The target is a TNase-like domain-containing protein.

Target sequence: MVKFVDGDSIWLRLTKTIKIDFGFKIIDTLVKETTQNFRLANINAAEMRKPTRAAGEAAKEELIQLMSTTAPIKVVTHKTGKYGRYLVDIYVGEGPDYLHINAEMLKSEFVVPYGDPIPASWTDPDLG

Starting minibinder: GSFLYDDMIPEYQDKKGNYVRMDIDGDRAQVYIDSKKGEEYLFANNEKALERVFDYVFEVMDLQ

Here is the predicted structure of the unmutated complex.
Amino acid sequence: MVKFVDGDSIWLRLTKTIKIDFGFKIIDTLVKETTQNFRLANINAAEMRKPTRAAGEAAKEELIQLMSTTAPIKVVTHKTGKYGRYLVDIYVGEGPDYLHINAEMLKSEFVVPYGDPIPASWTDPDLG
Amino acid sequence: GSFLYDDMIPEYQDKKGNYVRMDIDGDRAQVYIDSKKGEEYLFANNEKALERVFDYVFEVMDLQ
Repeated sequence: MVKFVDGDSIWLRLTKTIKIDFGFKIIDTLVKETTQNFRLANINAAEMRKPTRAAGEAAKEELIQLMSTTAPIKVVTHKTGKYGRYLVDIYVGEGPDYLHINAEMLKSEFVVPYGDPIPASWTDPDLG
Repeated sequence: GSFLYDDMIPEYQDKKGNYVRMDIDGDRAQVYIDSKKGEEYLFANNEKALERVFDYVFEVMDLQ
């Protein structure tokens, strides 16, 4: 299950297996389903709030379009830090012809590499 | 050929320690892999995508 928040944030429902080793050859497993907010690694999309709302909506729509696919989707998750959101890399397809969605989003004028300055062109027209 | 794992084995660990769990419902699937490449989650929502996911699982797992 996927829910889009903006051009660099999505909610993902993931299921993983946790192995618990109690020692003495006693091993148990736990299947855990979690729904969490992930940030696309290495990119920064315009925020969907003032003063960049229109640019943010455009970036979100691009992400939705890229993920609107009949090909398989591969998600690789990463931890960030104690207080950060989890990071994600998302791929469409597999093997040598896959599409890296994070990298593809950087082709949008409303997405920049993480850490780069926010372009002045993202600002909504004068509110005045 | 027909792919038989979608009805039979929800999880598998090979001799190298690679692990897969497949949660399959018809032609939709969520697949969790924990291998030397790290943790990967694969999603399919149609039969063709599911076949490609199984191909990937066979590539990653040592099913010998």

All structures and binding outcomes here come from computed models of the complex, not from measurements.

## Mutant 1

The binder receives D7N, Q30I and Y32E. D7 has no steady contact, Q30 touches target L14 and hydrogen-bonds to the T15 backbone, and Y32 lies against target K16 and T17. Predicted affinity is far lower, and no reliable pose emerges. Isoleucine cannot make a side-chain hydrogen bond and glutamate lacks tyrosine's broad ring, so either loss could matter.

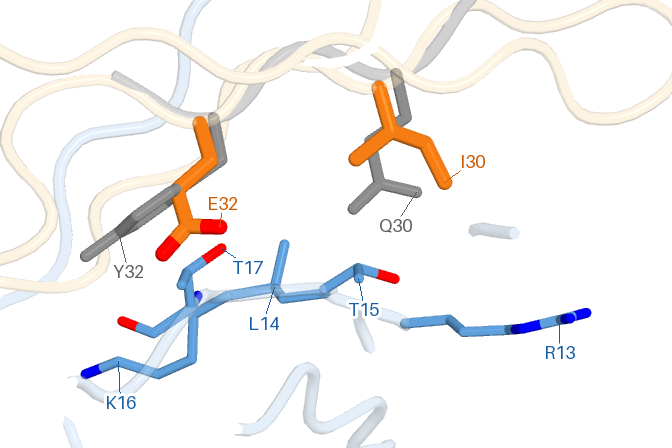
Q30I and Y32E overlaid on the earlier pose near target R13 to T17, with old side chains gray, new ones orange and target residues blue. The close-ups each come from a single predicted structure, whose polar contacts are dashed; the text follows the consensus of the predictions, so the two can differ.

## Mutant 2

Y19M, Q30H and F43V alter binder residues that meet target T17 and K19, L14 and T15, and L14, I73 and V75, respectively. Predicted affinity drops sharply. The binder cannot be placed confidently, perhaps because the swaps remove a hydroxyl, an amide and a large nonpolar surface together.

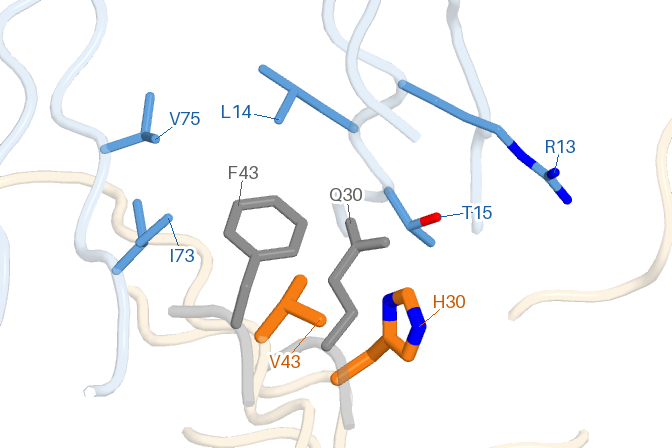
F43V and Q30H on the earlier pose, near target L14, T15, I73 and V75.

## Mutant 3

The swaps are Q13E, Y41W and M61L. Q13 hydrogen-bonds to target K19, and M61 has no steady contact. Y41, in the binder's fourth strand, touches target L14, K16, V75 and T77 and pairs with the V75 backbone.

Predicted affinity is higher, and this mutant becomes the baseline. E13 forms a salt bridge with target K19. W41 packs less on V75 but keeps the backbone pairing and adds a hydrogen bond to the target T15 backbone, plausibly through its indole NH. Binder N45 also bonds to the target T69 backbone. Any of these could contribute.

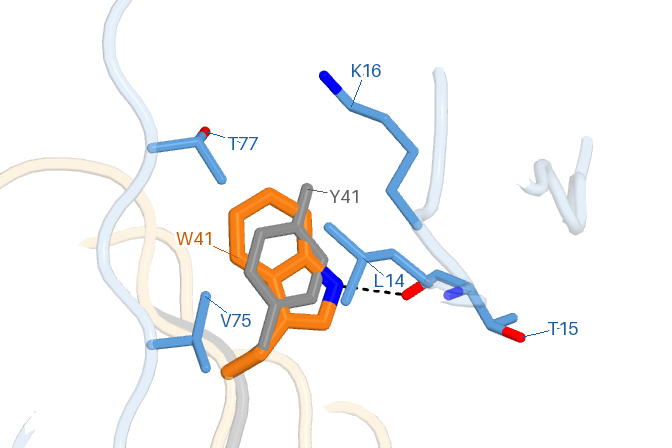
Y41W among target L14, T15, K16, V75 and T77.

## Mutant 4

Y19T shortens a residue that rests on and hydrogen-bonds to target T17, while E39D shortens the salt-bridge partner of target K16. The result is a much lower predicted affinity, with no dependable pose. The chemical groups are similar, but their reach may be insufficient.

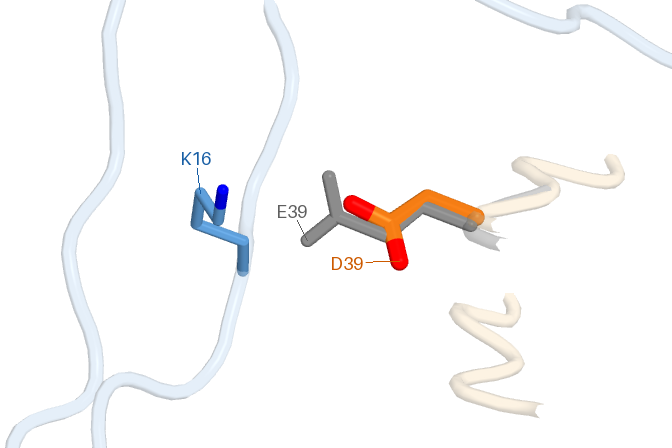
E39D on the earlier pose, beside target K16.

## Mutant 5

Y19L and E39Q revisit those partners of target T17 and K16, and L42E replaces a leucine lying against target K74. Predicted affinity falls steeply, and placement is uncertain. Glutamate might suit a neighboring lysine, but it sacrifices nonpolar packing while the other swaps remove a hydroxyl and a charge.

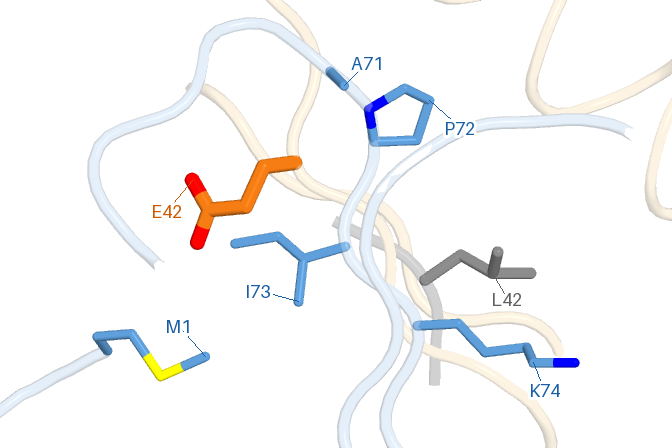
L42E on the earlier pose, near target P72, I73 and K74.

## Mutant 6

Q30M, F43A and R52L come together. Q30 bonds to the target R13 and T15 backbone, F43 covers target L14 and V75, and helical R52 touches target P72 and forms a salt bridge with E94. Predicted affinity is much lower. No convincing complex forms, possibly because polar anchors and hydrophobic bulk disappear at once.

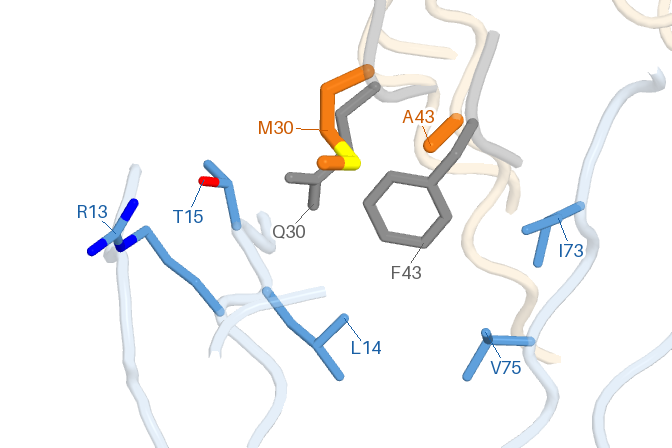
F43A and Q30M on the earlier pose, near target R13, L14, T15 and V75.

## Mutant 7

The swaps are F43L and Y56F. Besides covering target L14 and V75, F43 pairs with the I73 backbone; Y56, in the second helix, only grazes target K74.

Predicted affinity rises, and both swaps enter the baseline. L43 keeps the I73 pairing and V75 contact, while F56 settles against target E94. Binder L42 now also touches target P72 and E94, and N46 rests on T70. The E13 salt bridge and the hydrogen bonds from N45 and N46 are lost. Closer packing may outweigh those losses, though neither swap is tested alone.

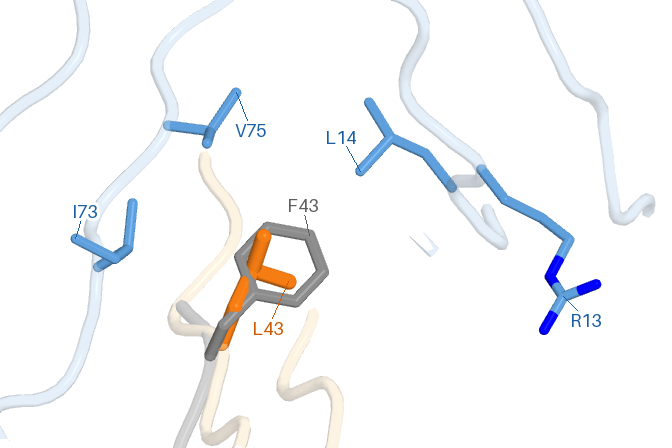
F43L beside target R13, L14, I73 and V75.

## Mutant 8

D23S, Y32R and E39I change a residue that brushes target T15 and two that engage target K16. Predicted affinity is far lower, without a trustworthy pose. Adding a positive charge near that lysine while removing its acidic partner is a plausible cause.

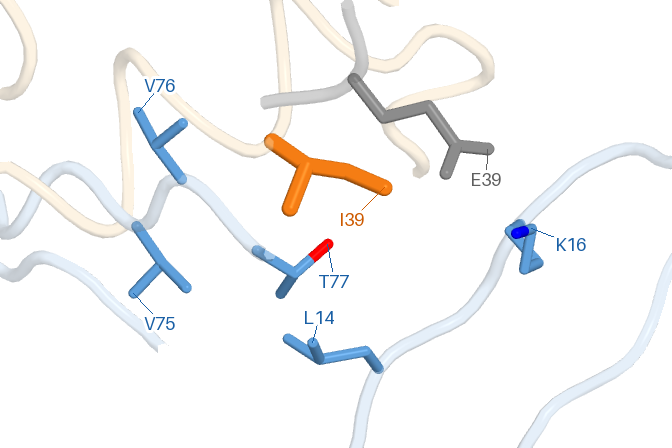
E39I on the earlier pose, near target K16, V75 and T77.

## Mutant 9

E39L replaces the partner of target K16, and L43R the leucine against target V75. A large fall in predicted affinity follows. The pose is unresolved; losing a salt bridge and bringing charge to a nonpolar patch could both hurt.

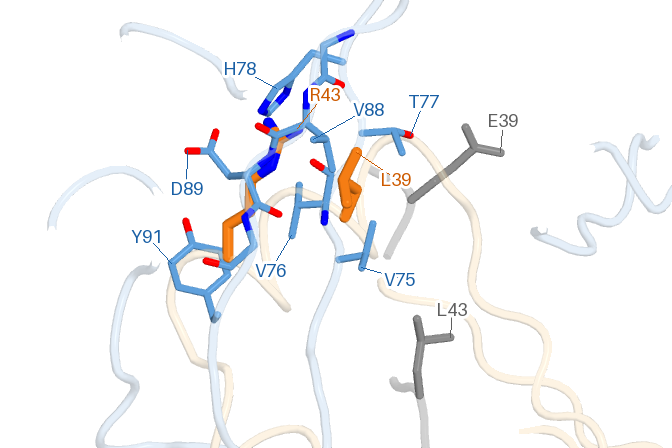
E39L and L43R on the earlier pose, near target V75, V76 and T77.

## Mutant 10

E11R and N45D affect peripheral residues: E11 just reaches target V31, and N45 has no steady contact. Predicted affinity is much lower, with no credible pose. The baseline's contacts do not explain this.

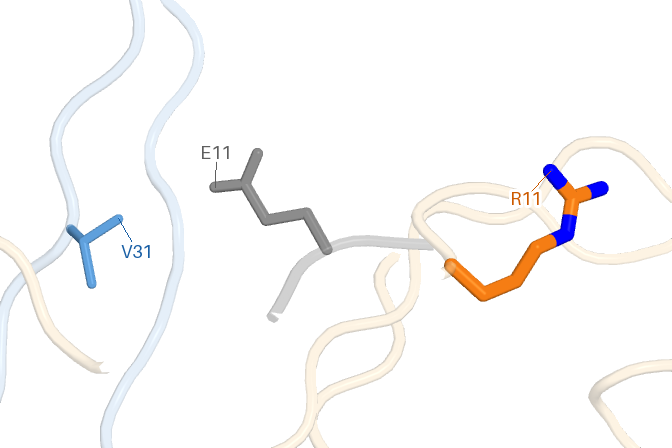
E11R on the earlier pose, beside target V31.

## Mutant 11

The swaps are E11S, R21Q and A49S. E11 skims target V31, R21 leans on it, and A49 touches target P72 and bonds to T70 through the backbone.

Predicted affinity declines markedly. S11 hydrogen-bonds to target K19, Q21 moves to T17, and S49 adds contact with A71. However, binder Y19 and Y32 both lose target T17, suggesting that the new contacts poorly replace the tyrosines' grip.

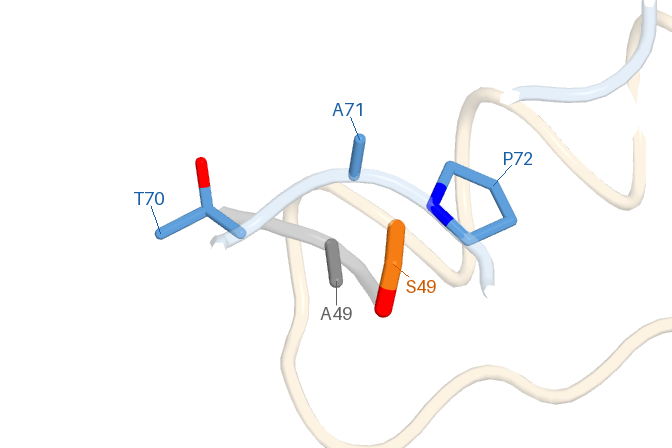
A49S beside target T70, A71 and P72.

## Mutant 12

R21K, E40Y and R52Q alter the contact with target V31 and the salt bridges to target K74 and E94, respectively. Predicted affinity ends far lower, and no firm pose is found. Neither tyrosine nor glutamine is charged, so lost electrostatic pairing is a likely contributor.

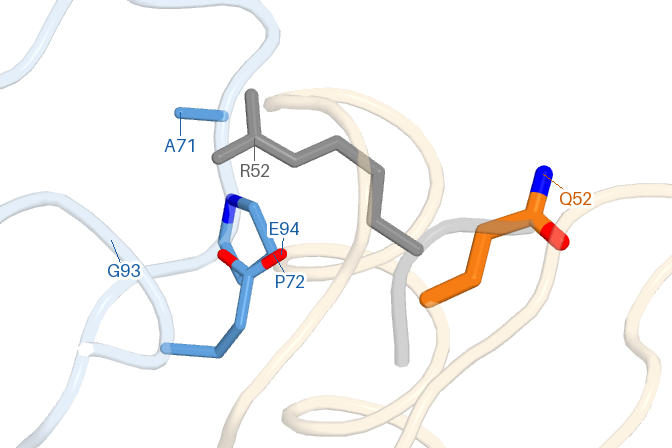
R52Q on the earlier pose, near target A71, P72, G93 and E94.

## Mutant 13

Y32H, E39Y and F56L replace residues touching target K16 and T17, K16, and E94, respectively. The mutant has much lower predicted affinity. Its placement is unreliable, perhaps because the target lysine loses both its counter-charge and some aromatic cover.

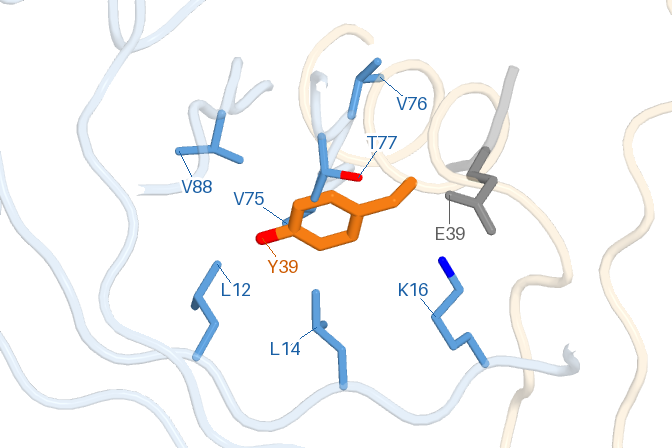
E39Y on the earlier pose, near target K16, V75 and T77.

## Mutant 14

The binder takes E40N, L42Y and N46V. E40 pairs with target K74, L42 fits against target P72, K74 and E94, and N46 touches target T70. Predicted affinity drops heavily, leaving no clear pose. Asparagine forfeits the salt bridge, and tyrosine may crowd the leucine's space.

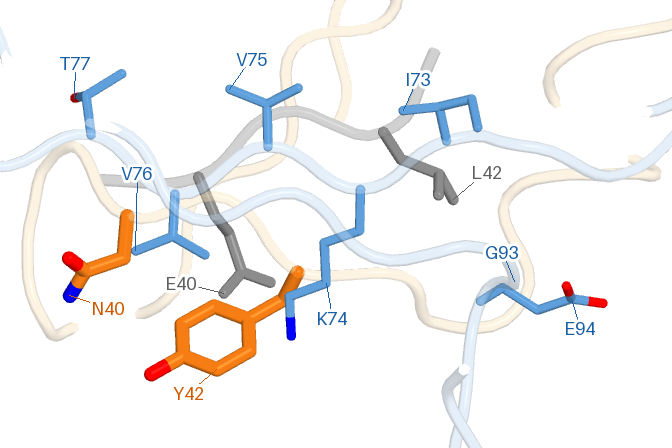
L42Y and E40N on the earlier pose, near target K74 and E94.

## Mutant 15

Q30I changes the partner of the target R13 and T15 backbone, while W41Y and L43F restore starting residues beside target V75. Predicted affinity is far below the baseline's, and the pose is doubtful. Both restored residues support a pose in the starting design, which casts suspicion on Q30I, also present in mutant 1.

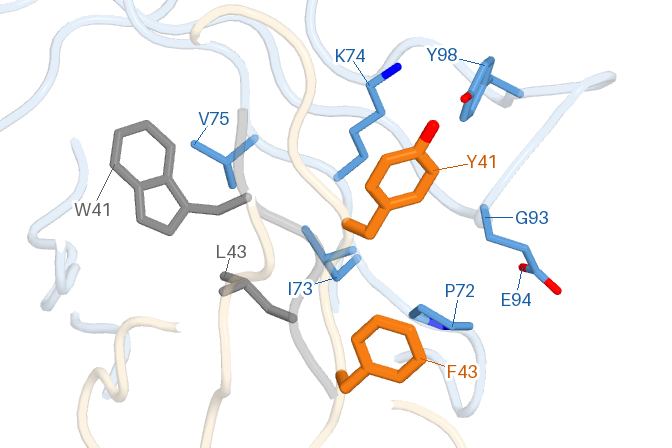
W41Y and L43F on the earlier pose, near target I73, K74 and V75.

## Mutant 16

E40Q alters the partner of target K74, and N46H and K48M change two residues resting on target T70. Predicted affinity is sharply lower. With no reliable pose the cause is uncertain, but this mutant, like the others at position 40, gives up the acid.

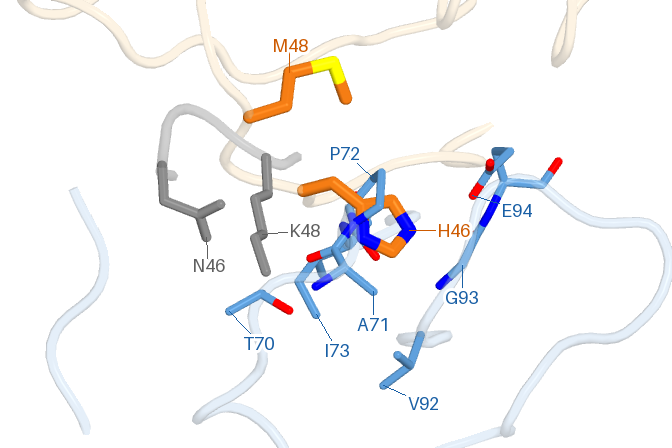
N46H and K48M on the earlier pose, near target T70, A71 and P72.

## Mutant 17

R21L replaces the arginine on target V31, and E39D shortens the partner of target K16. Predicted affinity falls substantially.

D39 keeps the salt bridge and adds backbone pairing with target T77, so aspartate can reach the lysine, weakening that explanation for mutant 4. L21 shifts to target T15, binder Y19 loses its hydrogen bond to target T17, and binder D23 approaches the like-charged target E33. As in mutant 11, replacing R21 may unsettle this side of the interface.

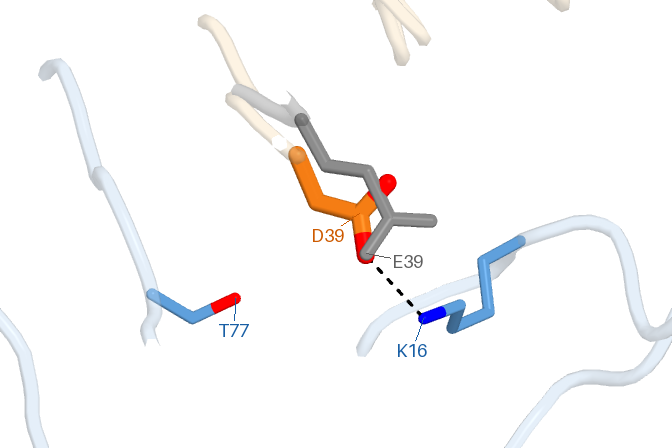
E39D beside target K16 and T77.

## Mutant 18

E11K reverses a charge at the fringe of target V31, and L43Q replaces the leucine on target V75. Predicted affinity is much lower, and no pose is convincing. A polar amide probably suits valine poorly, although mutant 10 also puts a positive charge at position 11.

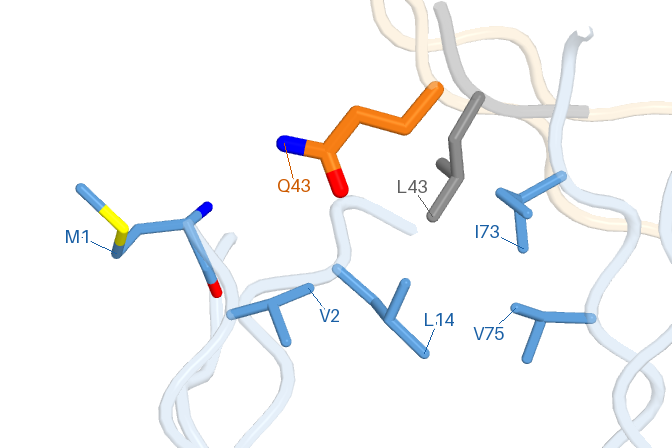
L43Q on the earlier pose, near target L14, I73 and V75.

## Mutant 19

W41Y, A49S and F56Y change the residues meeting target L14, T15, V75 and T77; T70 and P72; and E94, respectively. Predicted affinity shows a large decrease, with no secure placement. Two swaps reverse parts of earlier gains, and A49S recurs from mutant 11, so the cause cannot be assigned.

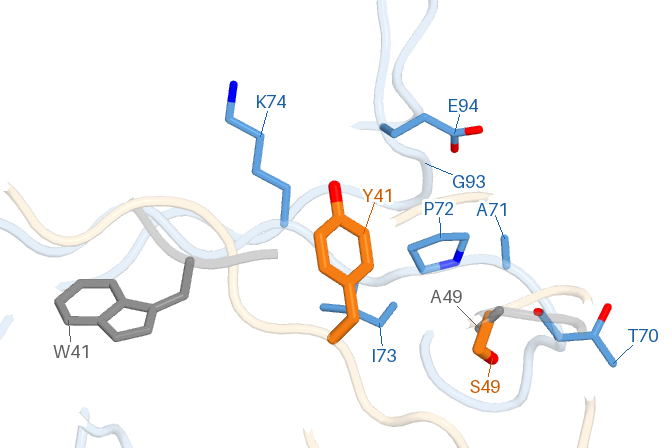
W41Y and A49S on the earlier pose, near target T70, P72 and K74.

## What the predictions favor

The best design is mutant 7, carrying Q13E, Y41W, F43L, Y56F and M61L. Its modelled interface is confident and its predicted affinity far higher than the starting design's.

Final sequence: GSFLYDDMIPEYEDKKGNYVRMDIDGDRAQVYIDSKKGEEWLLANNEKALERVFDFVFEVLDLQ

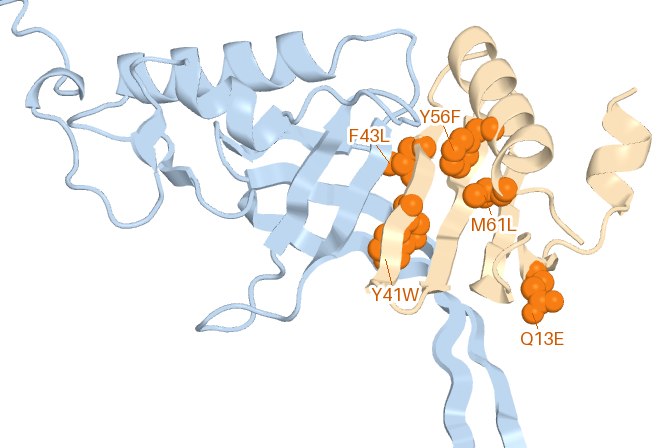
The final complex, with the target pale blue, the binder pale orange and changed side chains as orange spheres.

The predictions favor a binder strand paired with the target I73 and V75 backbone, carrying a large aromatic at 41, preferably tryptophan, and leucines at 42 and 43. Acids at binder 39 and 40 meet target K16 and K74. Binder Q30 supplies an amide for the target R13 and T15 backbone, Y19 and Y32 lay aromatic rings on target T17, and R21 covers target V31. On the helix, small A49 and nonpolar V53 sit against target P72, while R52 and F56 offer charge and packing to target E94.

Because swaps are always combined, individual preferences remain inferences. The models argue against neutralizing the salt-bridge partners at 39, 40 and 52, replacing Y19, R21, Q30 or Y32, and putting a small or polar side chain at 43.